# Substitutions in a minibinder against a carboxymuconolactone decarboxylase-like protein

The target is a carboxymuconolactone decarboxylase-like domain-containing protein, or possibly one domain of it. Its site is largely helical, combining a stretch near the N-terminus, a charged patch farther along the chain and a segment near the C-terminus. All structures and binding effects described here are computed, not measured.

Target sequence: MTARLDYAAQSPELFKKLGVYSHAAHTASIEGAIIDLVNIRASQLNGCGFCLDMHVKEATLRGERPLRLHHLAAWRESTLFSPRERACLAWTEVLTQLPAQGVPDELYARVRGPLSDQEMVDLTHAVMAINAWNRANVAFRTTPGTLDTAFGLDKAGLA

Starting binder, 92 residues: MTYEEVIEEFREVARELRDKAGGKYDDFFDDFDKFLDRLYDGDDDALDDFMDKLEKAEELNDPLFLLFFIAFLRYFRLLIELRKERKKKKEQ

Predicted structure:
């Protein structure tokens, strides 16, 4: 569990550009509570402990129901997610674990139902952004929770 | 938290980072304080104006400054969400 390079310190301009893109993607047309679910689910799938720790704390501060977070890894079997949330989660999963043959037409059609054209595109950027963060933090083994004070996340009371 | 409470919490985080910087980035932090004053006064353009400045600011590439950038991402998201809620209530 030894952290690797501090990638933000080594290339701060690239870190800043990713941050600005990520902010834009996560404040577009998809509501913040769903963005929390997207970020957590992608982080679970990519095994990113830093991002998972951060986004669970953010969701908690927003007032997210803990049982929904516990159900998230098995959301298909849960009754706690709306059709809109289920569409966003399905899209998150298929883009995070992108099949070699691409996205099946039937899956695309199902996800399209609850989302406007703009929302579909904005959601895609939101999934891309969290996947970029996941990849960086997994590659460089960023320690979960180390930035809690700077983010105000210690106020979630989960440590 | 209210919009104003988020602004004041963000100001406190920035003040702590400014103190750690020892005067190195005083011009940037002066601009940031003016940005927060505009937000507190209800200037809807302030968020967009500061984002433009942030995208152009080379001082945020300094490793000592990255904690502020990280905190900025969180607080700015909260402010954007609260601004959207205020606009929805006005359109009812």
């Amino acid at each position: 569990m030894t952290a690797r390079l501090d990638y933000a310190a080594q290339s701060p301009e690239l870190f800043k550009k990713l941050g600005v893109y990520s902010h834009a993607a996560h404040t577009a047309s998809i509501e913040g509570a769903i963005i929390d679910l997207v970020n957590i689910r992608a982080s679970q799938l990519n095994g990113c402990g830093f991002c998972l720790d951060m986004h669970v704390k953010e969701a908690t501060l927003r007032g997210e129901r803990p049982l929904r977070l516990h159900h998230l890894a098995a959301w298909r079997e849960s009754t706690l997610f709306s059709p809109r949330e289920r569409a966003c989660l399905a899209w998150t999963e298929v883009l995070t674990q992108l099949p070699a043959q691409g996205v099946p037409d039937e899956l695309y059609a199902r996800v399209r139902g609850p989302l406007s054209d703009q929302e579909m595109v904005d959601l895609t950027h939101a999934v891309m952004a969290i996947n970029a963060w996941n990849r960086a933090n997994v590659a460089f083994r960023t320690t979960p929770g180390t930035l809690d004070t700077a983010f105000g996340l210690d106020k979630a009371g989960l440590a | 938290m209210t919009y104003e409470e988020v602004i004041e919490e963000f100001r406190e985080v920035a003040r702590e980072l400014r103190d750690k910087a020892g005067g190195k980035y005083d011009d940037f932090f002066d601009d940031f304080d003016k940005f927060l004053d505009r937000l507190y006064d209800g200037d809807d353009d302030a968020l967009d104006d500061f984002m433009d400045k942030l995208e152009k600011a080379e001082e945020l590439n300094d490793p000592l400054f990255l904690l502020f950038f990280i905190a900025f991402l969180r607080y700015f998201r909260l402010l954007i969400e609260l601004r959207k809620e205020r606009k929805k209530k006005k359109e009812q």

Binder helix 4 supplies most of the starting interface, with help from the loop before it and from helices 1 and 3. Substitutions always refer to the binder. Each variant is made from and compared with the reference, the best design up to that point.

## R77→L

The R77→L variant's predicted binding falls far below that of the reference. Binder R77 lies against target T27, hydrogen-bonds to the G32 backbone and forms salt bridges with target D36 and E58. The leucine variant cannot be placed reliably on the target. Leucine has no charge or side-chain hydrogen-bond donor, which probably makes it a poor partner for this acidic patch.

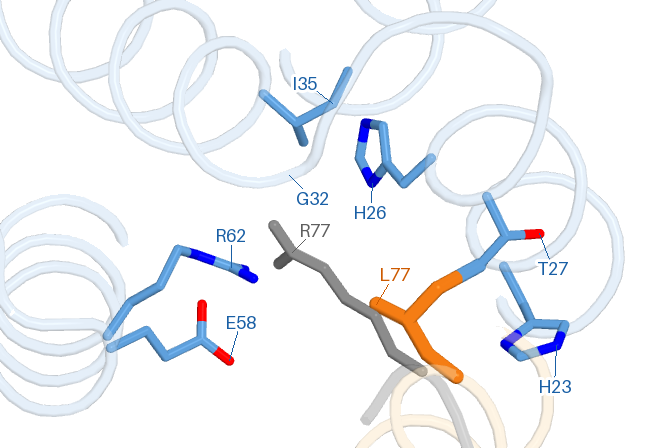
R77→L near target T27, G32, E58 and R62, with the old side chain gray, the new one orange and target residues blue. Dashes in these pictures mark polar contacts in a single prediction; a bond that most other predictions lack is treated as absent in the text.

## L60→G + Y75→F + I80→R

This variant is predicted to bind much less strongly than the reference, and its position on the target is uncertain. In the reference, loop residue L60 grazes target K16, while on helix 4 Y75 grazes target G152 and I80 rests on T27. Glycine may loosen the loop, phenylalanine removes a hydroxyl and arginine puts charge into a packing position, but their effects cannot be separated.

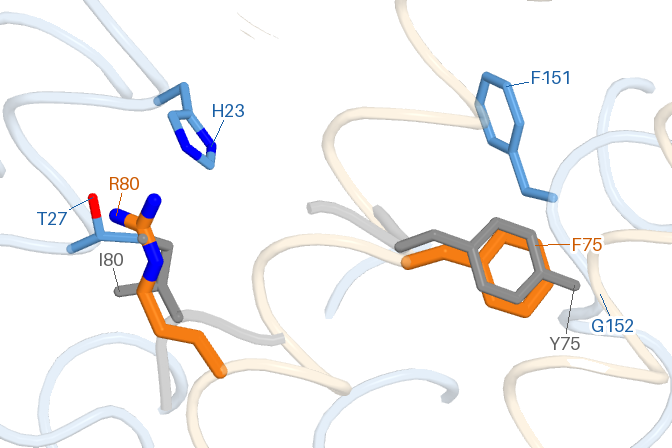
I80→R and Y75→F near target H23, T27, F151 and G152.

## N61→H + L73→D + E81→L

Making these substitutions would probably compromise binding severely. Binder N61, in the loop, touches target P12 and hydrogen-bonds to E13. On helix 4, L73 covers target G19 and E81 pairs with target R62. No dependable complex emerges for the variant. Burying an aspartate against glycine and removing a salt bridge are both plausible costs.

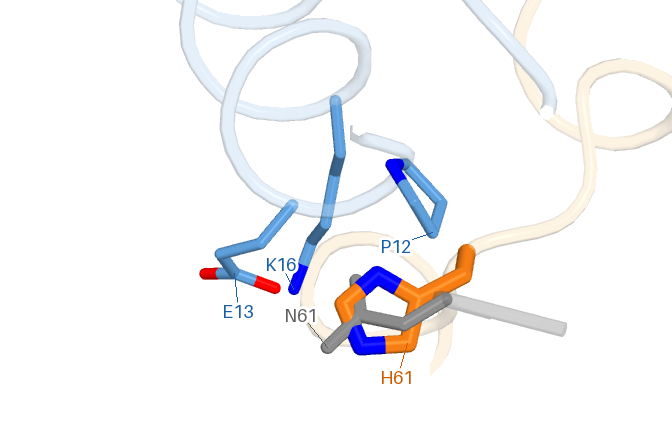
N61→H near target P12, E13 and K16.

## E9→K + A57→I + L60→P

These substitutions leave a far weaker predicted binder, with no settled binding mode. E9, on binder helix 1, forms a salt bridge with target K155, which a lysine would be expected to repel. Isoleucine and proline may also distort the loop, where the A57 backbone hydrogen-bonds to target K16.

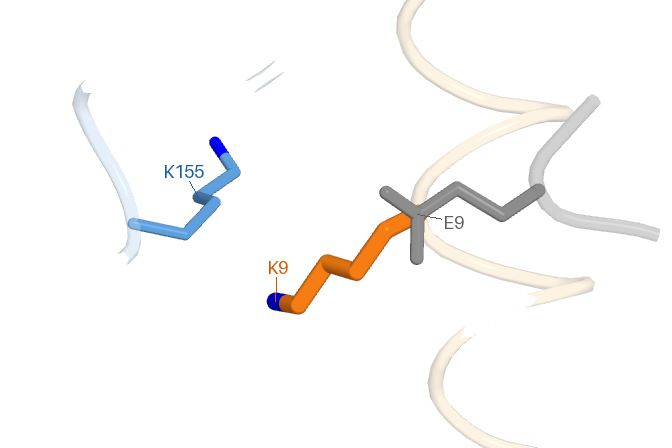
E9→K near target K155.

## A57→Y

The sequence containing A57→Y is predicted to bind more loosely than the reference. Its placement is uncertain, so the fate of the hydrogen bond to target K16 is unknown. Because that bond uses the binder's backbone, a larger side chain adds nothing to it directly, and the ring may disturb the loop that presents it.

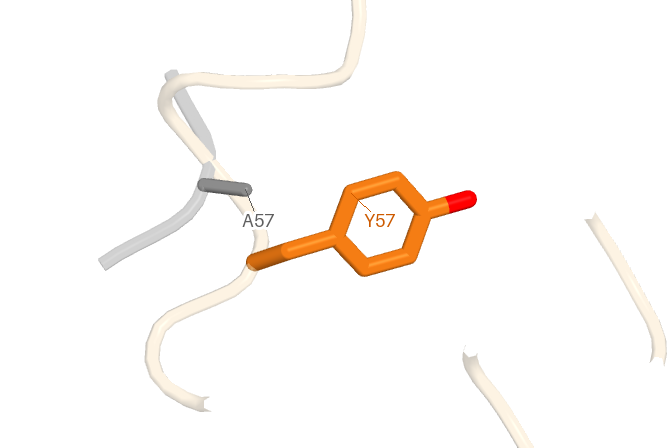
A57→Y, with no target residue close enough to be drawn.

## I70→M + R74→H + Y75→W

This variant looks like a better binder than the reference in the predictions. All three positions lie on helix 4. M70 keeps isoleucine's contacts with target F15 and F151 and also reaches L147. H74 retains arginine's packing and backbone hydrogen bond with target F151, and adds a hydrogen bond to target E58. Where Y75 only grazed target G152, W75 lies against F151 and G152 and hydrogen-bonds to the A150 backbone.

Binder V13 and A71 also gain contact with target A150, while K84 loses its hydrogen bonds to the target T27 and A28 backbones. A closer fit around F151 probably outweighs that loss. The substitutions are carried forward together as the new reference.

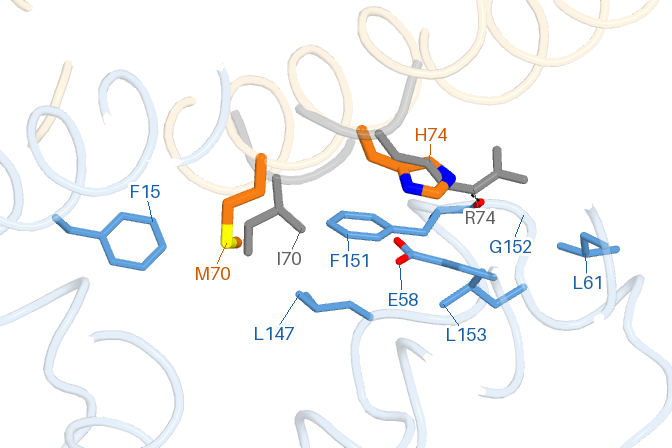
R74→H and I70→M near target F15, E58, L147 and F151.

## E91→A

The E91→A variant's predicted binding roughly parallels that of the reference. Neither residue at this position, near the end of helix 4, makes a lasting target contact. Binder K84 regains a hydrogen bond to the target A28 backbone without evident benefit, and the substitution is not kept.

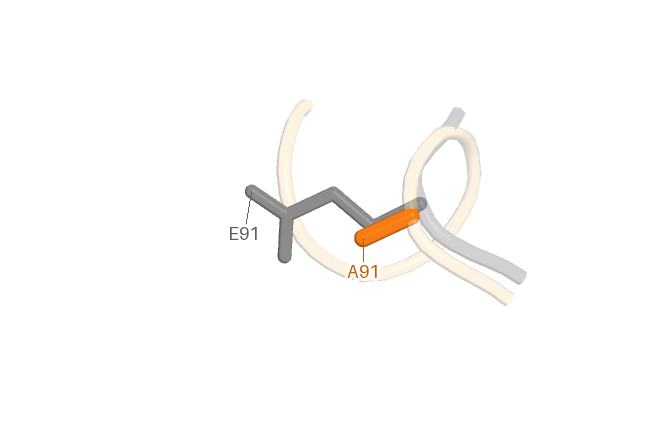
E91→A, with no target residue close enough to be drawn.

## F69→W + L73→T

This variant is computed to bind far less strongly than the reference and cannot be positioned with confidence. On binder helix 4, F69 sits against target K16 and V20, and L73 against G19 and H23. Tryptophan may be too bulky here, while the shorter, polar threonine may cover the target helix poorly.

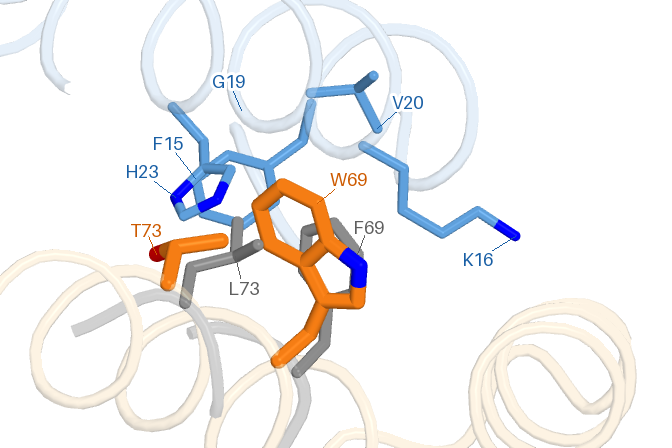
F69→W and L73→T near target F15, K16, G19, V20 and H23.

## F69→V

F69→V alone would probably impair binding severely. Again no reliable complex results. Valine is hydrophobic but probably too short to replace the ring's contacts with target K16 and V20. Together with the tryptophan variant, this suggests that position 69 depends on size and shape.

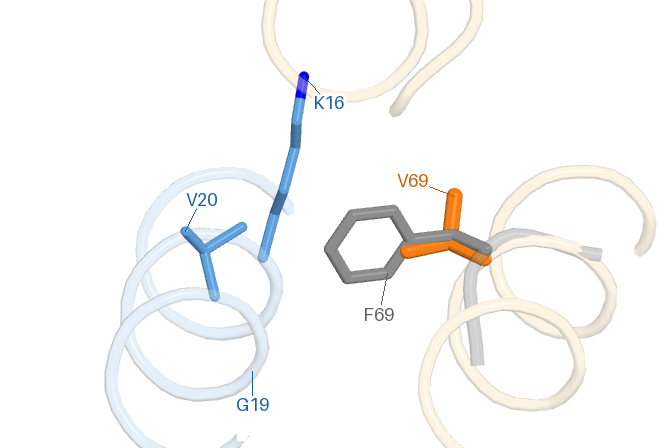
F69→V near target K16, G19 and V20.

## R77→K + K84→R

These helix 4 substitutions leave a stronger predicted binder. K77 keeps the contact with target T27 and the salt bridge with target E58. It gives up arginine's bonds to G32 and D36, but in this model also avoids the nearby like charge of target R62. R84 hydrogen-bonds to the target T27 and A28 backbones, which K84 only brushed, and binder L73 gains a backbone hydrogen bond to target H23.

Arginine's multiple donors plausibly suit the backbone carbonyls near position 84, although neither substitution is tested alone. The pair enters the reference.

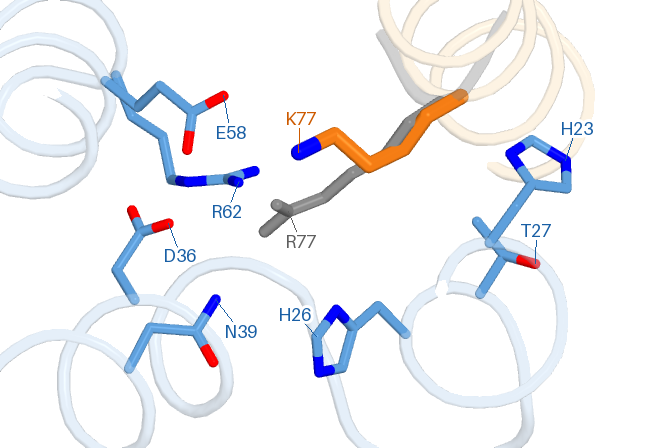
R77→K near target T27, D36, E58 and R62.

## E9→D + L66→Y

The sequence with these substitutions is modelled as binding more loosely than the reference. D9 preserves the salt bridge with target K155 but loses glutamate's packing against it. On helix 4, L66 contacts target A8, P12, F15 and K16, whereas Y66 trades P12 and K16 for A9. Binder N61 also loses contact with target P12. A poorer fit along this target helix may contribute.

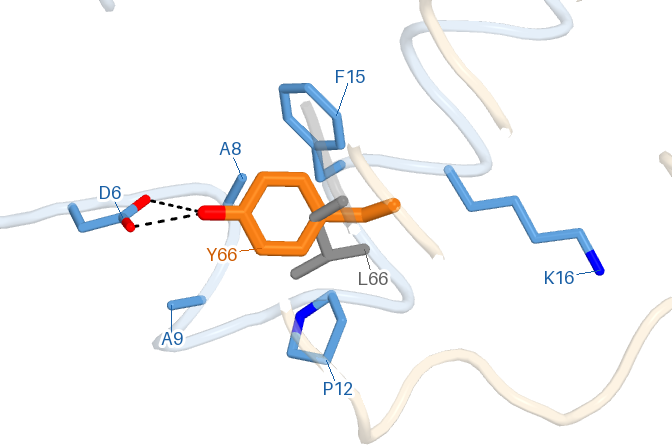
L66→Y near target A8, A9, P12, F15 and K16.

## A71→V + K77→R

The predictions make this variant look like a much worse binder than the reference. V71, on helix 4, touches target A150 and F151 just as alanine does. R77 recovers its bonds to target G32 and D36 and reaches I35, but again approaches R62. Binder M51 and E55 gain contacts, while N61 loses target P12, L66 loses K16 and L73 loses its hydrogen bond to H23.

These exchanges do not clearly explain so large a drop. Arginine is tolerated in earlier references, so crowding by valine is a possible, unisolated cause.

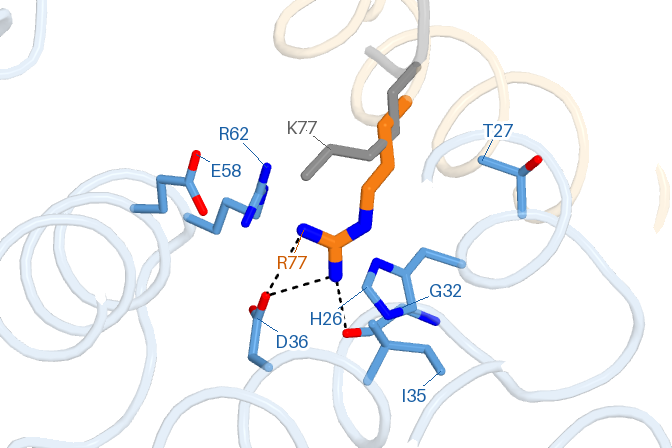
K77→R near target T27, G32, I35, D36, E58 and R62.

## K20→E + F65→M + R86→E

This variant's predicted binding outperforms that of the reference. Position 20 lies on helix 1 and positions 65 and 86 on helix 4, and none contacts the target consistently before or after. Binder E55 gains a backbone hydrogen bond to target K16, and A71 loses contact with F151. The contacts offer no clear explanation, and the effect may come from the binder's overall charge or internal packing. All three substitutions are carried forward.

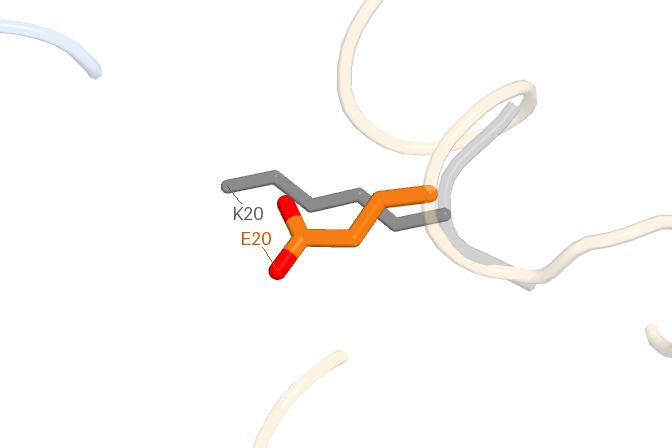
K20→E, with no target residue close enough to be drawn.

## L67→T

The L67→T variant is predicted to bind more strongly than the reference. On helix 4, leucine presses against target A150, whereas threonine only skims L147 and A150. The gain therefore does not come from added contact at this position, though a smaller side chain may let the surfaces settle together better. T67 joins the reference.

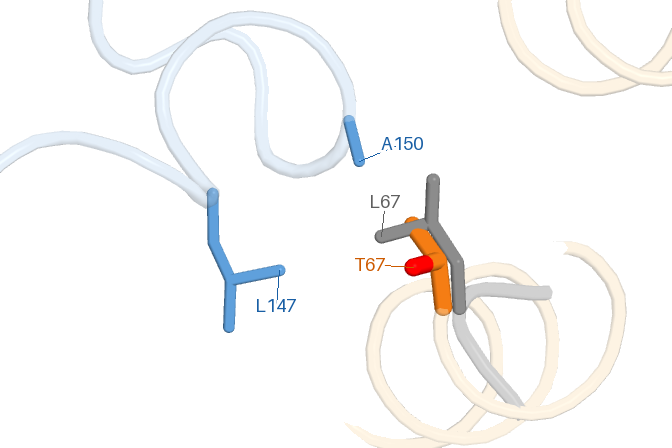
L67→T near target L147 and A150.

## L60→M

Introducing L60→M would probably weaken binding. Leucine has no persistent target contact in the current reference, and methionine reaches target K16. However, hydrogen bonds are lost between the binder L54 backbone and target K16, and between binder N61 and target E13. Those losses seem to outweigh both the new contact and the relief of a like-charge approach between binder E58 and target E13.

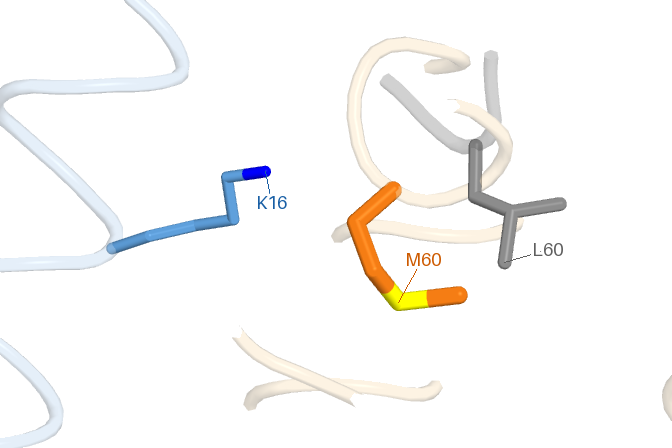
L60→M near target K16.

## E9→P + A57→R

These substitutions leave a weaker predicted binder. P9 loses the salt bridge with target K155, and proline may also disrupt helix 1. R57 only grazes target K16, and the backbone hydrogen bonds from binder positions 54 and 57 to that lysine disappear. Either set of losses could account for the result.

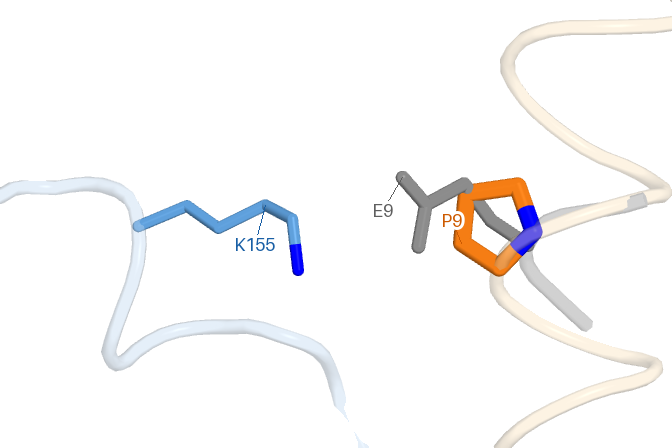
E9→P near target K155.

## E16→Q + L66→R + F76→Y

This sequence is expected to bind more loosely than the reference. Binder position 16, on helix 1, still skims target T149, and position 76, on helix 4, still lies against H23. R66 gains a salt bridge with target D6 but, like Y66, trades P12 and K16 for A9.

Binder L60 and F69 gain contacts, while L54 loses its hydrogen bond to target K16 and N61 loses contact with P12. The repeated pattern suggests that leucine fits position 66 better than longer side chains, although no variant isolates it.

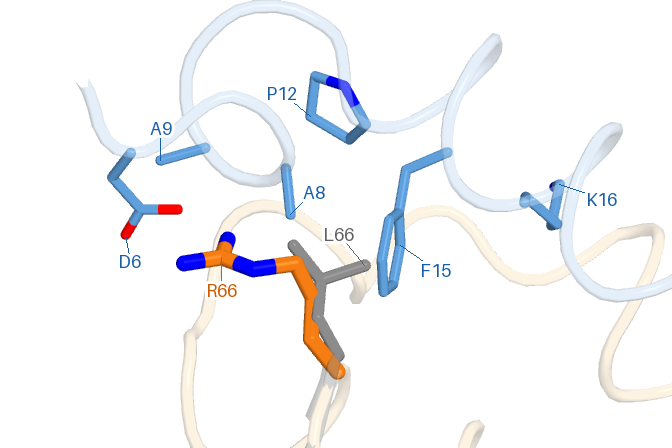
L66→R near target D6, A8, A9, P12, F15 and K16.

## E9→I + A57→V + L73→D

This variant looks like a far worse predicted binder than the reference and has no trustworthy placement. Isoleucine cannot form the salt bridge with target K155, and valine adds branching to the loop beside target K16. Aspartate places a charge where L73 covers target G19 and H23. Each is a plausible liability.

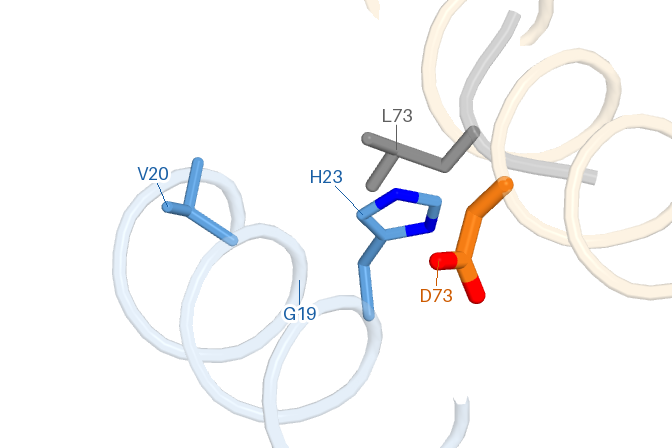
L73→D near target G19, V20 and H23.

## The resulting design

The best design is the L67→T variant, which carries K20→E + F65→M + L67→T + I70→M + R74→H + Y75→W + R77→K + K84→R + R86→E. It is predicted to bind far better than the starting binder, with a confidently modelled interface.

Final sequence: MTYEEVIEEFREVARELRDEAGGKYDDFFDDFDKFLDRLYDGDDDALDDFMDKLEKAEELNDPLMLTFFMAFLHWFKLLIELRREEKKKKEQ

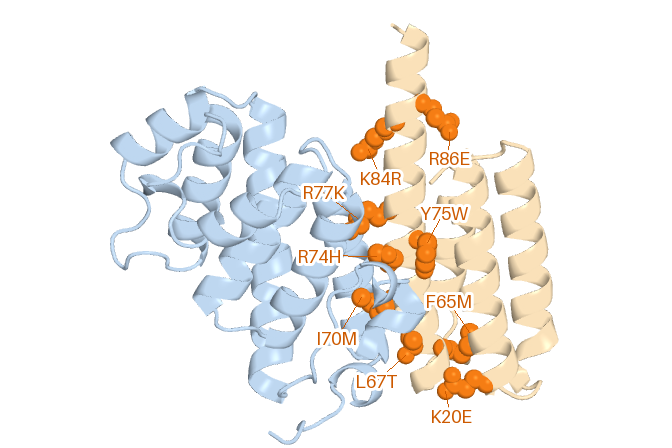
The final complex, with the target pale blue, the binder pale orange and side chains that differ from the start as orange spheres.

## What the target wants from a binder

The predictions favor a well-fitted hydrophobic face on binder helix 4. L66, F69, L73 and F76 cover the target helix from A8 to H23, with the ring at 69 having the most direct support. Around target F151, the favored combination is a flexible M70, which also reaches F15 and W133, with H74 and W75, aromatic residues that both pack and hydrogen-bond. Small side chains appear to suit neighboring positions 67 and 71.

Around this face, the predictions favor complementary polar groups. Binder K77 pairs with target E58, E81 with target R62 and E9 with target K155, while R84 bonds to the target T27 and A28 backbones. The loop does best with A57, L60 and N61 retained, preserving hydrogen bonds to target K16 and E13.

The clearest changes to avoid are leucine at 77, valine at 69, tyrosine at 57 and methionine at 60, each predicted to weaken binding on its own. Combined substitutions also argue against polar residues at 73, longer side chains at 66 and loss of the acid at 9. An added contact is not enough to improve predicted binding, particularly when it displaces existing hydrogen bonds.